# Substitutions in a minibinder against acyl carrier protein

One serine sets this site apart: in the target, acyl carrier protein, it is the attachment point for the arm that carries growing fatty acids. Beside it lies a mostly helical surface of acidic and hydrophobic residues, faced here by an 80-residue minibinder.

Target sequence: MSTVLERVTKVVVDRLGVDESEVKPEASFREDLGADSLDVVELVMEFEDEFETEISDDDAEKIATVGDAVTYITEKVGE

Starting binder: SVSDAKYREIVALLREFGKTPLYKRMKAIVDAAGDKEALRPALEKELSVMMPQSPIFTRIVKSEDQFEWTKRQILNMLLY

Structure prediction before any mutation:
Amino acid sequence: MSTVLERVTKVVVDRLGVDESEVKPEASFREDLGADSLDVVELVMEFEDEFETEISDDDAEKIATVGDAVTYITEKVGE
Amino acid sequence: SVSDAKYREIVALLREFGKTPLYKRMKAIVDAAGDKEALRPALEKELSVMMPQSPIFTRIVKSEDQFEWTKRQILNMLLY
């Protein structure tokens, strides 16, 4: 059984090609993990698919770090 | 919104646009600017004129919401 953090980490590793050890809650997709703006858009779409939820454009703009994604998804899906 | 198949198609278009000489020229101007935010109104105006005139965009981007979303993504690509 995988935690939200573990599932988010897998999506980030798969999309960005980073090492799992780099995917920490405080890591910024753009500043720390090398994502460009379209990578972030694609990550959000992958999160929607993985967790079977919708992330509004306004909420997506607030997701800057791995921890932001985990917090948002955890509150949305109740894990 | 971002889970729509159309928006995935628009993201693919945006990646191809990012490779064009036009985009690269705009990016170079932005990157050389001392105040990137000051360029936003001019960039938005140029995109608003260019995008409806380009078959590459008009073939895929069909609605006002899609045009506005696409324009916002290009601005983000340029400014951030």
């Amino acid at each position: 059984m995988s935690t939200v953090l573990e599932r988010v980490t897998k999506v980030v590793v798969d999309r960005l090609g980073v090492d799992e050890s780099e995917v920490k809650p405080e890591a910024s997709f753009r500043e720390d993990l090398g994502a460009d703006s379209l990578d972030v858009v694609e990550l959000v779409m992958e999160f929607e698919d993985e967790f079977e939820t919708e992330i509004s454009d306004d909420d997506a703009e607030k997701i800057a770090t791995v921890g932001d994604a985990v917090t948002y998804i955890t509150e949305k899906v109740g894990e | 919104s971002v889970s729509d198949a159309k928006y995935r198609e628009i993201v693919a278009l945006l990646r191809e646009f990012g490779k064009t000489p036009l985009y690269k020229r705009m990016k170079a101007i932005v990157d050389a600017a001392g105040d990137k935010e000051a360029l936003r109104p001019a960039l938005e105006k140029e995109l608003s004129v260019m995008m409806p005139q380009s078959p590459i965009f008009t073939r895929i981007v069909k609605s006002e919401d899609q045009f506005e979303w696409t324009k916002r993504q290009i601005l983000n690509m340029l400014l951030y």

All structures and outcomes below come from computational predictions of the interface, not from measurements. Each candidate makes one substitution in the parent sequence, meaning the best design so far, and is compared with it.

## L14F

Is L14F predicted to be affinity-enhancing, affinity-reducing or affinity-neutral? Affinity-reducing, by a large margin. Binder L14, in helix 1, rests against target L38, whereas with phenylalanine the binder cannot be placed with confidence. The ring may be too bulky, but there are no reliable new contacts to confirm this. Leucine stays.

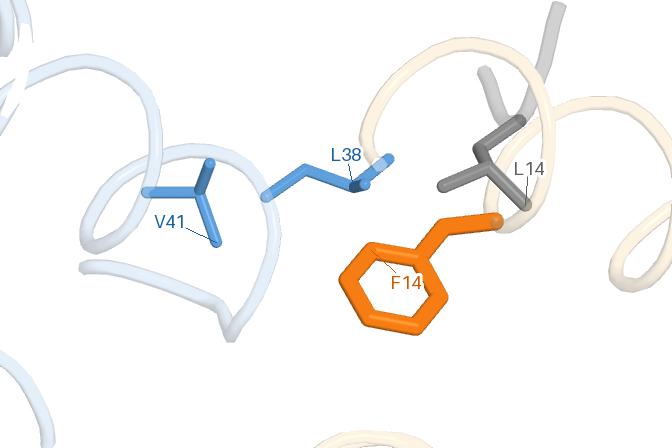
L14F beside target L38 and V41, with the old side chain in gray, the new one in orange and target residues in blue. Throughout, dashed lines are the polar contacts of just the one model drawn; a bond that most other predictions lack is treated as absent in the text.

## D4K

Is D4K expected to enhance or reduce affinity? It is expected to enhance it. Binder D4, in helix 1, has no lasting contact with the target. Lysine lies against target E48, forms salt bridges with E48 and D49, and hydrogen-bonds to the M45 backbone. Reversing the charge probably suits this acidic patch.

Elsewhere, binder R72 gains contact with target D57 and a salt bridge to D58, while binder V2 leaves target M45 and binder S3 loses its backbone hydrogen bond to target E48. D4K joins the parent sequence.

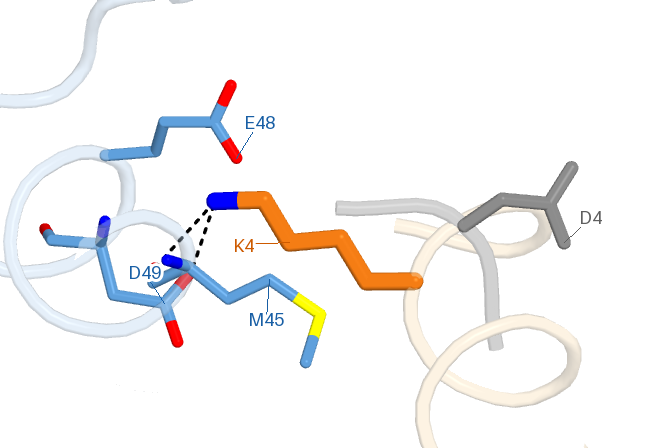
D4K with target M45, E48 and D49.

## M77F

Gain, loss or no change in predicted binding from M77F? A loss. At binder position 77, in helix 5, methionine and phenylalanine both lean on target L38, so the contacts alone do not explain the result. A flexible chain may fit around the leucine better than a rigid ring. Methionine is kept.

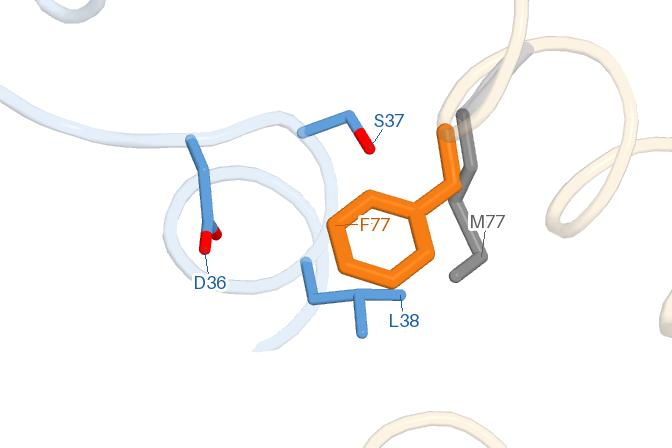
M77F with target D36, S37 and L38.

## R8T

In which direction does R8T push modelled binding? Downward. Binder R8, in helix 1, lies along target M45 and forms a salt bridge with D49. Threonine only grazes M45 and loses the bridge, suggesting that this position needs reach, positive charge or both. The parent sequence keeps R8.

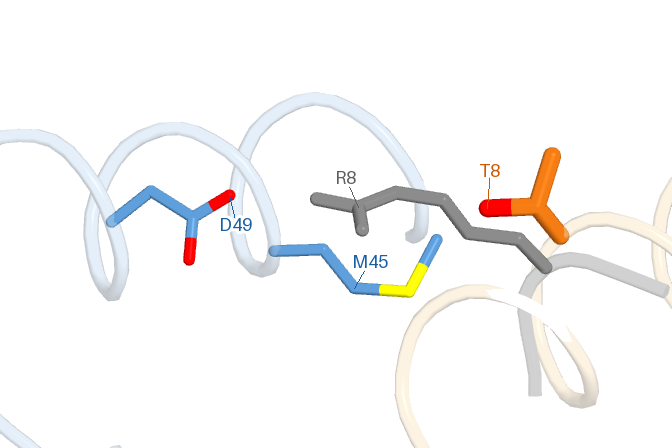
R8T with target M45 and D49.

## R15K

Does R15K count as enhancing, reducing or neutral for predicted affinity? Reducing. Binder R15, in helix 1, forms salt bridges with target D36, D39 and E42 and rests on L38. Lysine holds only E42 and L38, and its charge sits near the target's own R15. Binder R72 also trades its bridges to target D58 and E61 for one to D57.

Arginine's broad guanidinium group probably spans the acidic cluster in a way that lysine's amine cannot. Arginine stays.

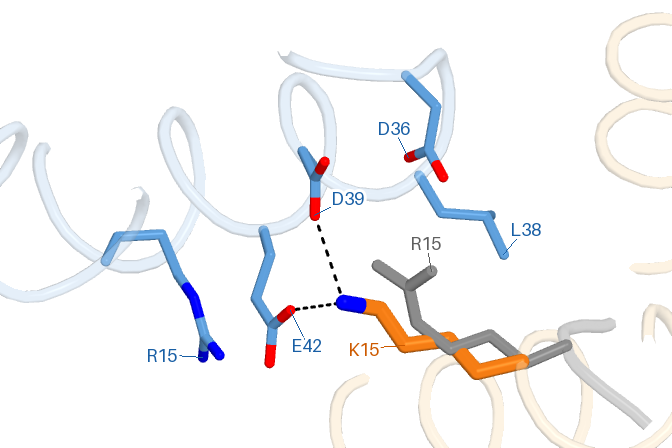
Binder R15K with target R15, D36, L38, D39 and E42.

## Y7K

Should Y7K be expected to enhance or reduce affinity? To enhance it greatly. Binder Y7, in helix 1, only brushes target M45. Lysine settles against M45 and forms a salt bridge with target D57, and binder K4 now meets M45 too. Lysine appears to suit this mixed surface by offering a hydrocarbon stem to the methionine and a charged tip to the acid. The parent sequence becomes D4K/Y7K.

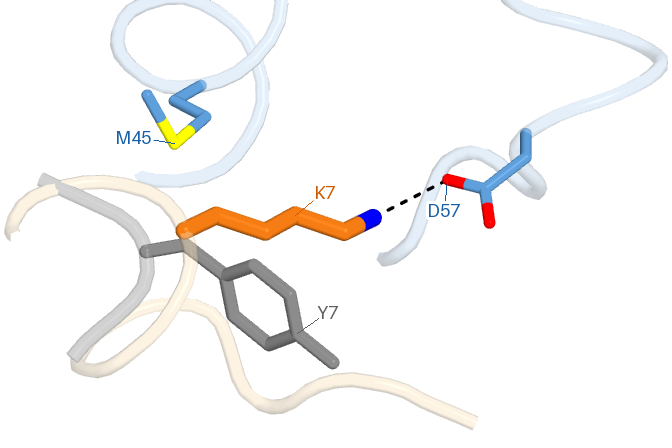
Y7K with target M45 and D57.

## N76P

Does N76P bring a predicted gain, a loss or no change? Essentially no change. In this comparison binder N76, in helix 5, makes only glancing contact with target R30, S37 and E61, and proline still skims R30 and S37. Proline often disturbs helices, but may be tolerated this close to the chain's end. The substitution is not carried forward.

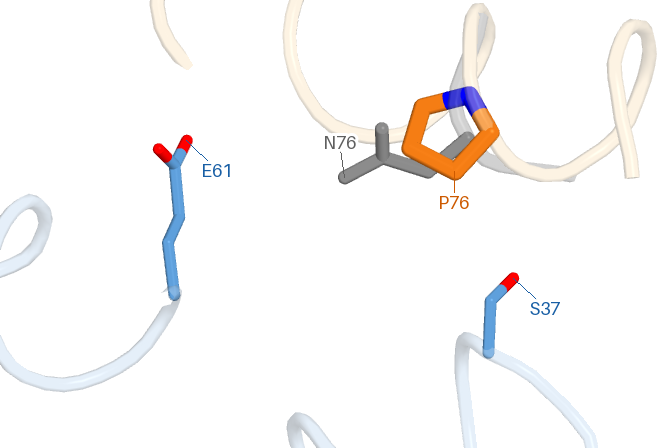
N76P with target S37 and E61.

## D31E

Which way does D31E move computed binding? Nowhere; it stays about level. Binder position 31 lies in helix 2, where neither aspartate nor glutamate keeps up any contact with the target. Lengthening an acid away from the interface presumably alters little. D31 remains.

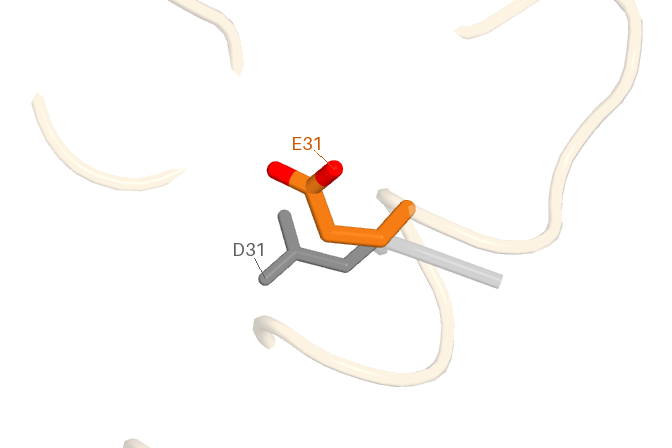
D31E, with no target residue near enough to be drawn.

## K4H

Is K4H best classed as enhancing, reducing or neutral for predicted affinity? Roughly neutral. Like binder K4, histidine sits against target M45 and E48, but it engages E48 and D49 through hydrogen bonds in place of salt bridges. Binder K7 also loses its bridge to target D57. A hydrogen-bond donor therefore seems able to serve at position 4 without a full positive charge. The parent sequence keeps K4.

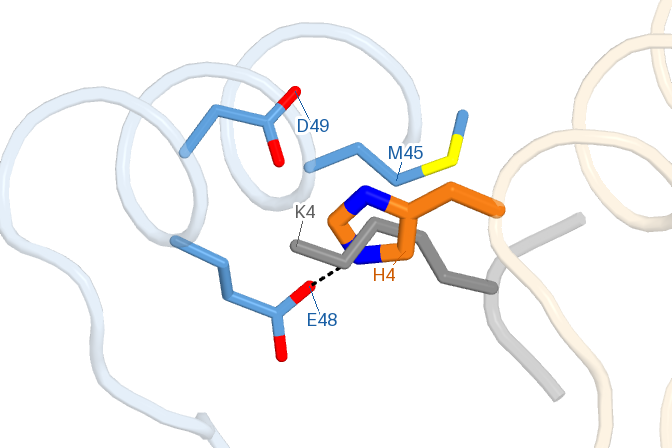
K4H with target M45, E48 and D49.

## R15L

Is R15L expected to be affinity-enhancing or affinity-reducing? It is expected to be reducing. Leucine preserves the contact that binder R15 makes with target L38 but gives up the salt bridges to D36, D39 and E42. Hydrophobic contact alone apparently cannot replace them, and arginine is retained.

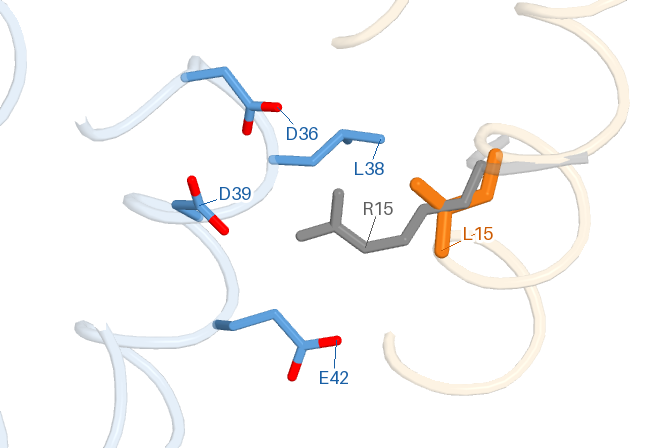
R15L with target D36, L38, D39 and E42.

## L14F in the D4K/Y7K sequence

Gain, loss or no change in modelled binding from L14F in this parent sequence? A large loss. This time binder F14 does sit against target L38, as leucine does, so no missing contact explains the drop. A poor result in both backgrounds suggests that the ring is the wrong size or shape for the space. L14 stays.

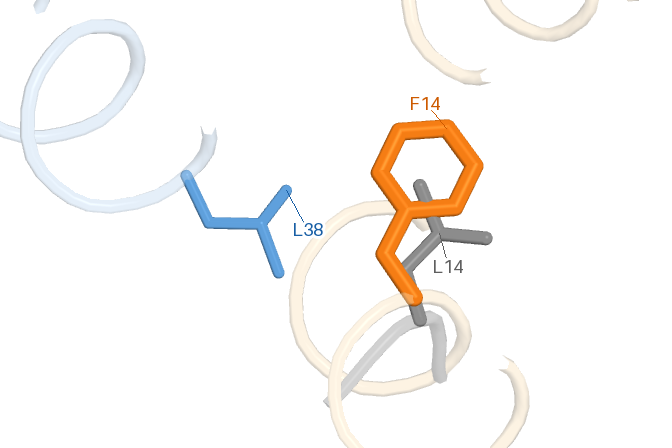
L14F with target L38.

## Q73Y

In which direction does Q73Y push predicted binding? Downward. Binder Q73, in helix 5, lightly touches target S37 and V41. Tyrosine presses against target V41 and D57 and hydrogen-bonds to D57, while binder K7 loses its salt bridge to that residue.

Competition for D57 may contribute, but K4H loses the same bridge without a clear cost, so the explanation is incomplete. Glutamine is kept.

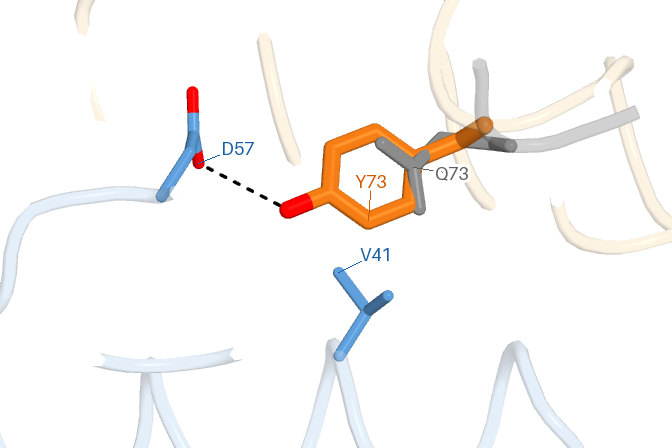
Q73Y with target V41 and D57.

## R15S

Which prediction fits R15S: affinity-enhancing, affinity-reducing or affinity-neutral? Affinity-reducing. Serine scarcely reaches target L38 and makes none of arginine's salt bridges to D36, D39 and E42. Binder V11 picks up contact with target L38, which does not make up the difference. As with lysine and leucine, the likely cause is poorer engagement of the acidic cluster. Binder R15 remains.

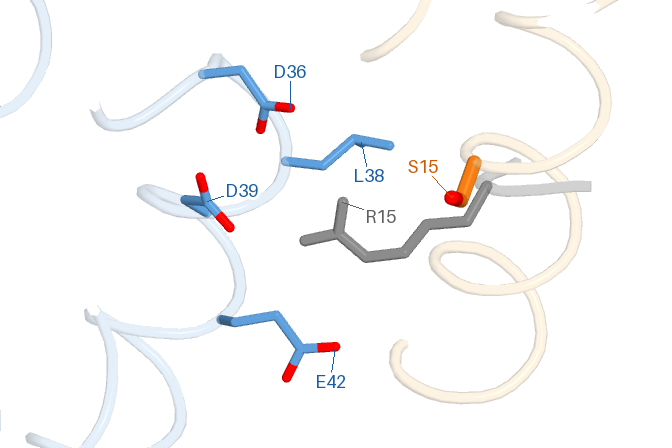
R15S with target D36, L38, D39 and E42.

## Y80W

Is Y80W expected to raise or lower affinity? To raise it. Binder Y80, in the terminal loop, lies against target R30 and makes a backbone hydrogen bond to it. Tryptophan keeps both interactions, extends over target D36, S37 and V40, and hydrogen-bonds to the A35 backbone. The indole probably helps by pairing a wider surface with a well-placed donor. Y80W joins the parent sequence.

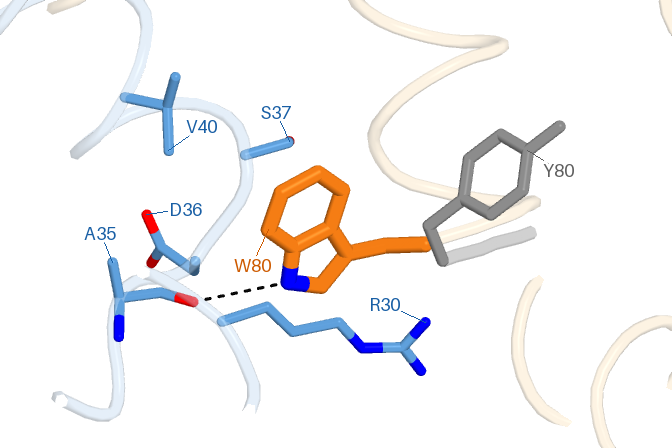
Y80W with target R30, A35, D36, S37 and V40.

## K7E

Does K7E give a gain, a loss or no change in computed binding? A loss. Binder K7 lies on target M45 and pairs with D57. Glutamate gives up both contacts and puts negative charge near target E48 and D57, which probably repel it. Lysine stays.

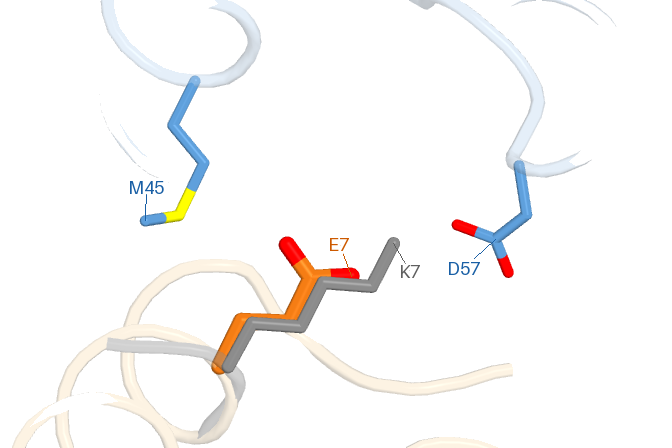
K7E with target M45 and D57.

## W69Q

Which way does W69Q push predicted binding? Downward. Binder W69, in helix 5, covers target V41 and hydrogen-bonds to D57. Glutamine keeps a hydrogen bond to D57 but loses V41, suggesting that the ring's hydrophobic surface matters.

Nearby changes may also count: binder R72 exchanges its packing against target D57 for a salt bridge, and binder N76 loses a hydrogen bond that it makes to target E61 in this parent sequence. Tryptophan is retained.

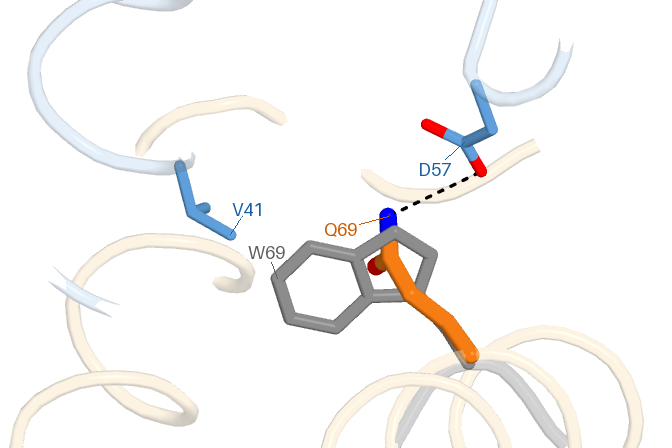
W69Q with target V41 and D57.

## D4K/Y7K/Y80W

The best design overall carries D4K/Y7K/Y80W. It is predicted to bind far better than the starting binder, and its interface is modelled with confidence.

Final sequence: SVSKAKKREIVALLREFGKTPLYKRMKAIVDAAGDKEALRPALEKELSVMMPQSPIFTRIVKSEDQFEWTKRQILNMLLW

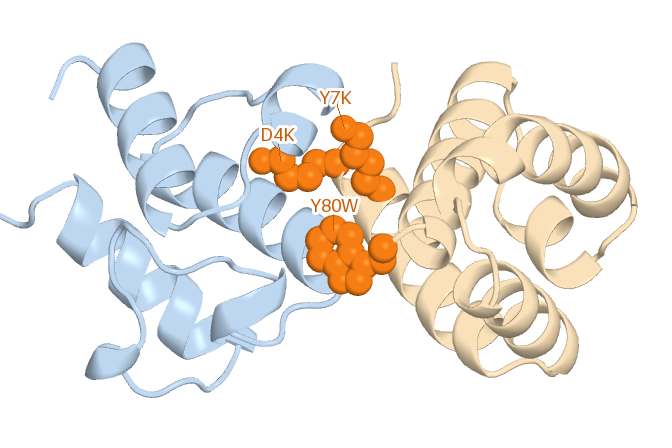
The whole final complex, with the target in pale blue, the binder in pale orange and the D4K/Y7K/Y80W side chains as orange spheres.

Along binder helix 1, the predictions favor long, positively charged side chains that cross hydrophobic residues to reach acids. Binder K4, K7 and R8 gather around target M45 and between them engage E48, D49 and D57, with histidine doing about as well at position 4. At binder position 15, arginine outperforms lysine, leucine and serine opposite target D36, D39 and E42.

Against target L38, the predictions prefer leucine at binder position 14 and methionine at 77 to phenylalanine. Large rings fare better elsewhere, with tryptophan favored at binder position 69 over target V41 and at 80 beside target S37 and V40, each also making a hydrogen bond. Binder D31E and N76P make little difference.

The predictions argue against acids at binder positions 4 and 7, smaller replacements for binder R8, R15 or W69, tyrosine at 7 or 73, and above all phenylalanine at 14.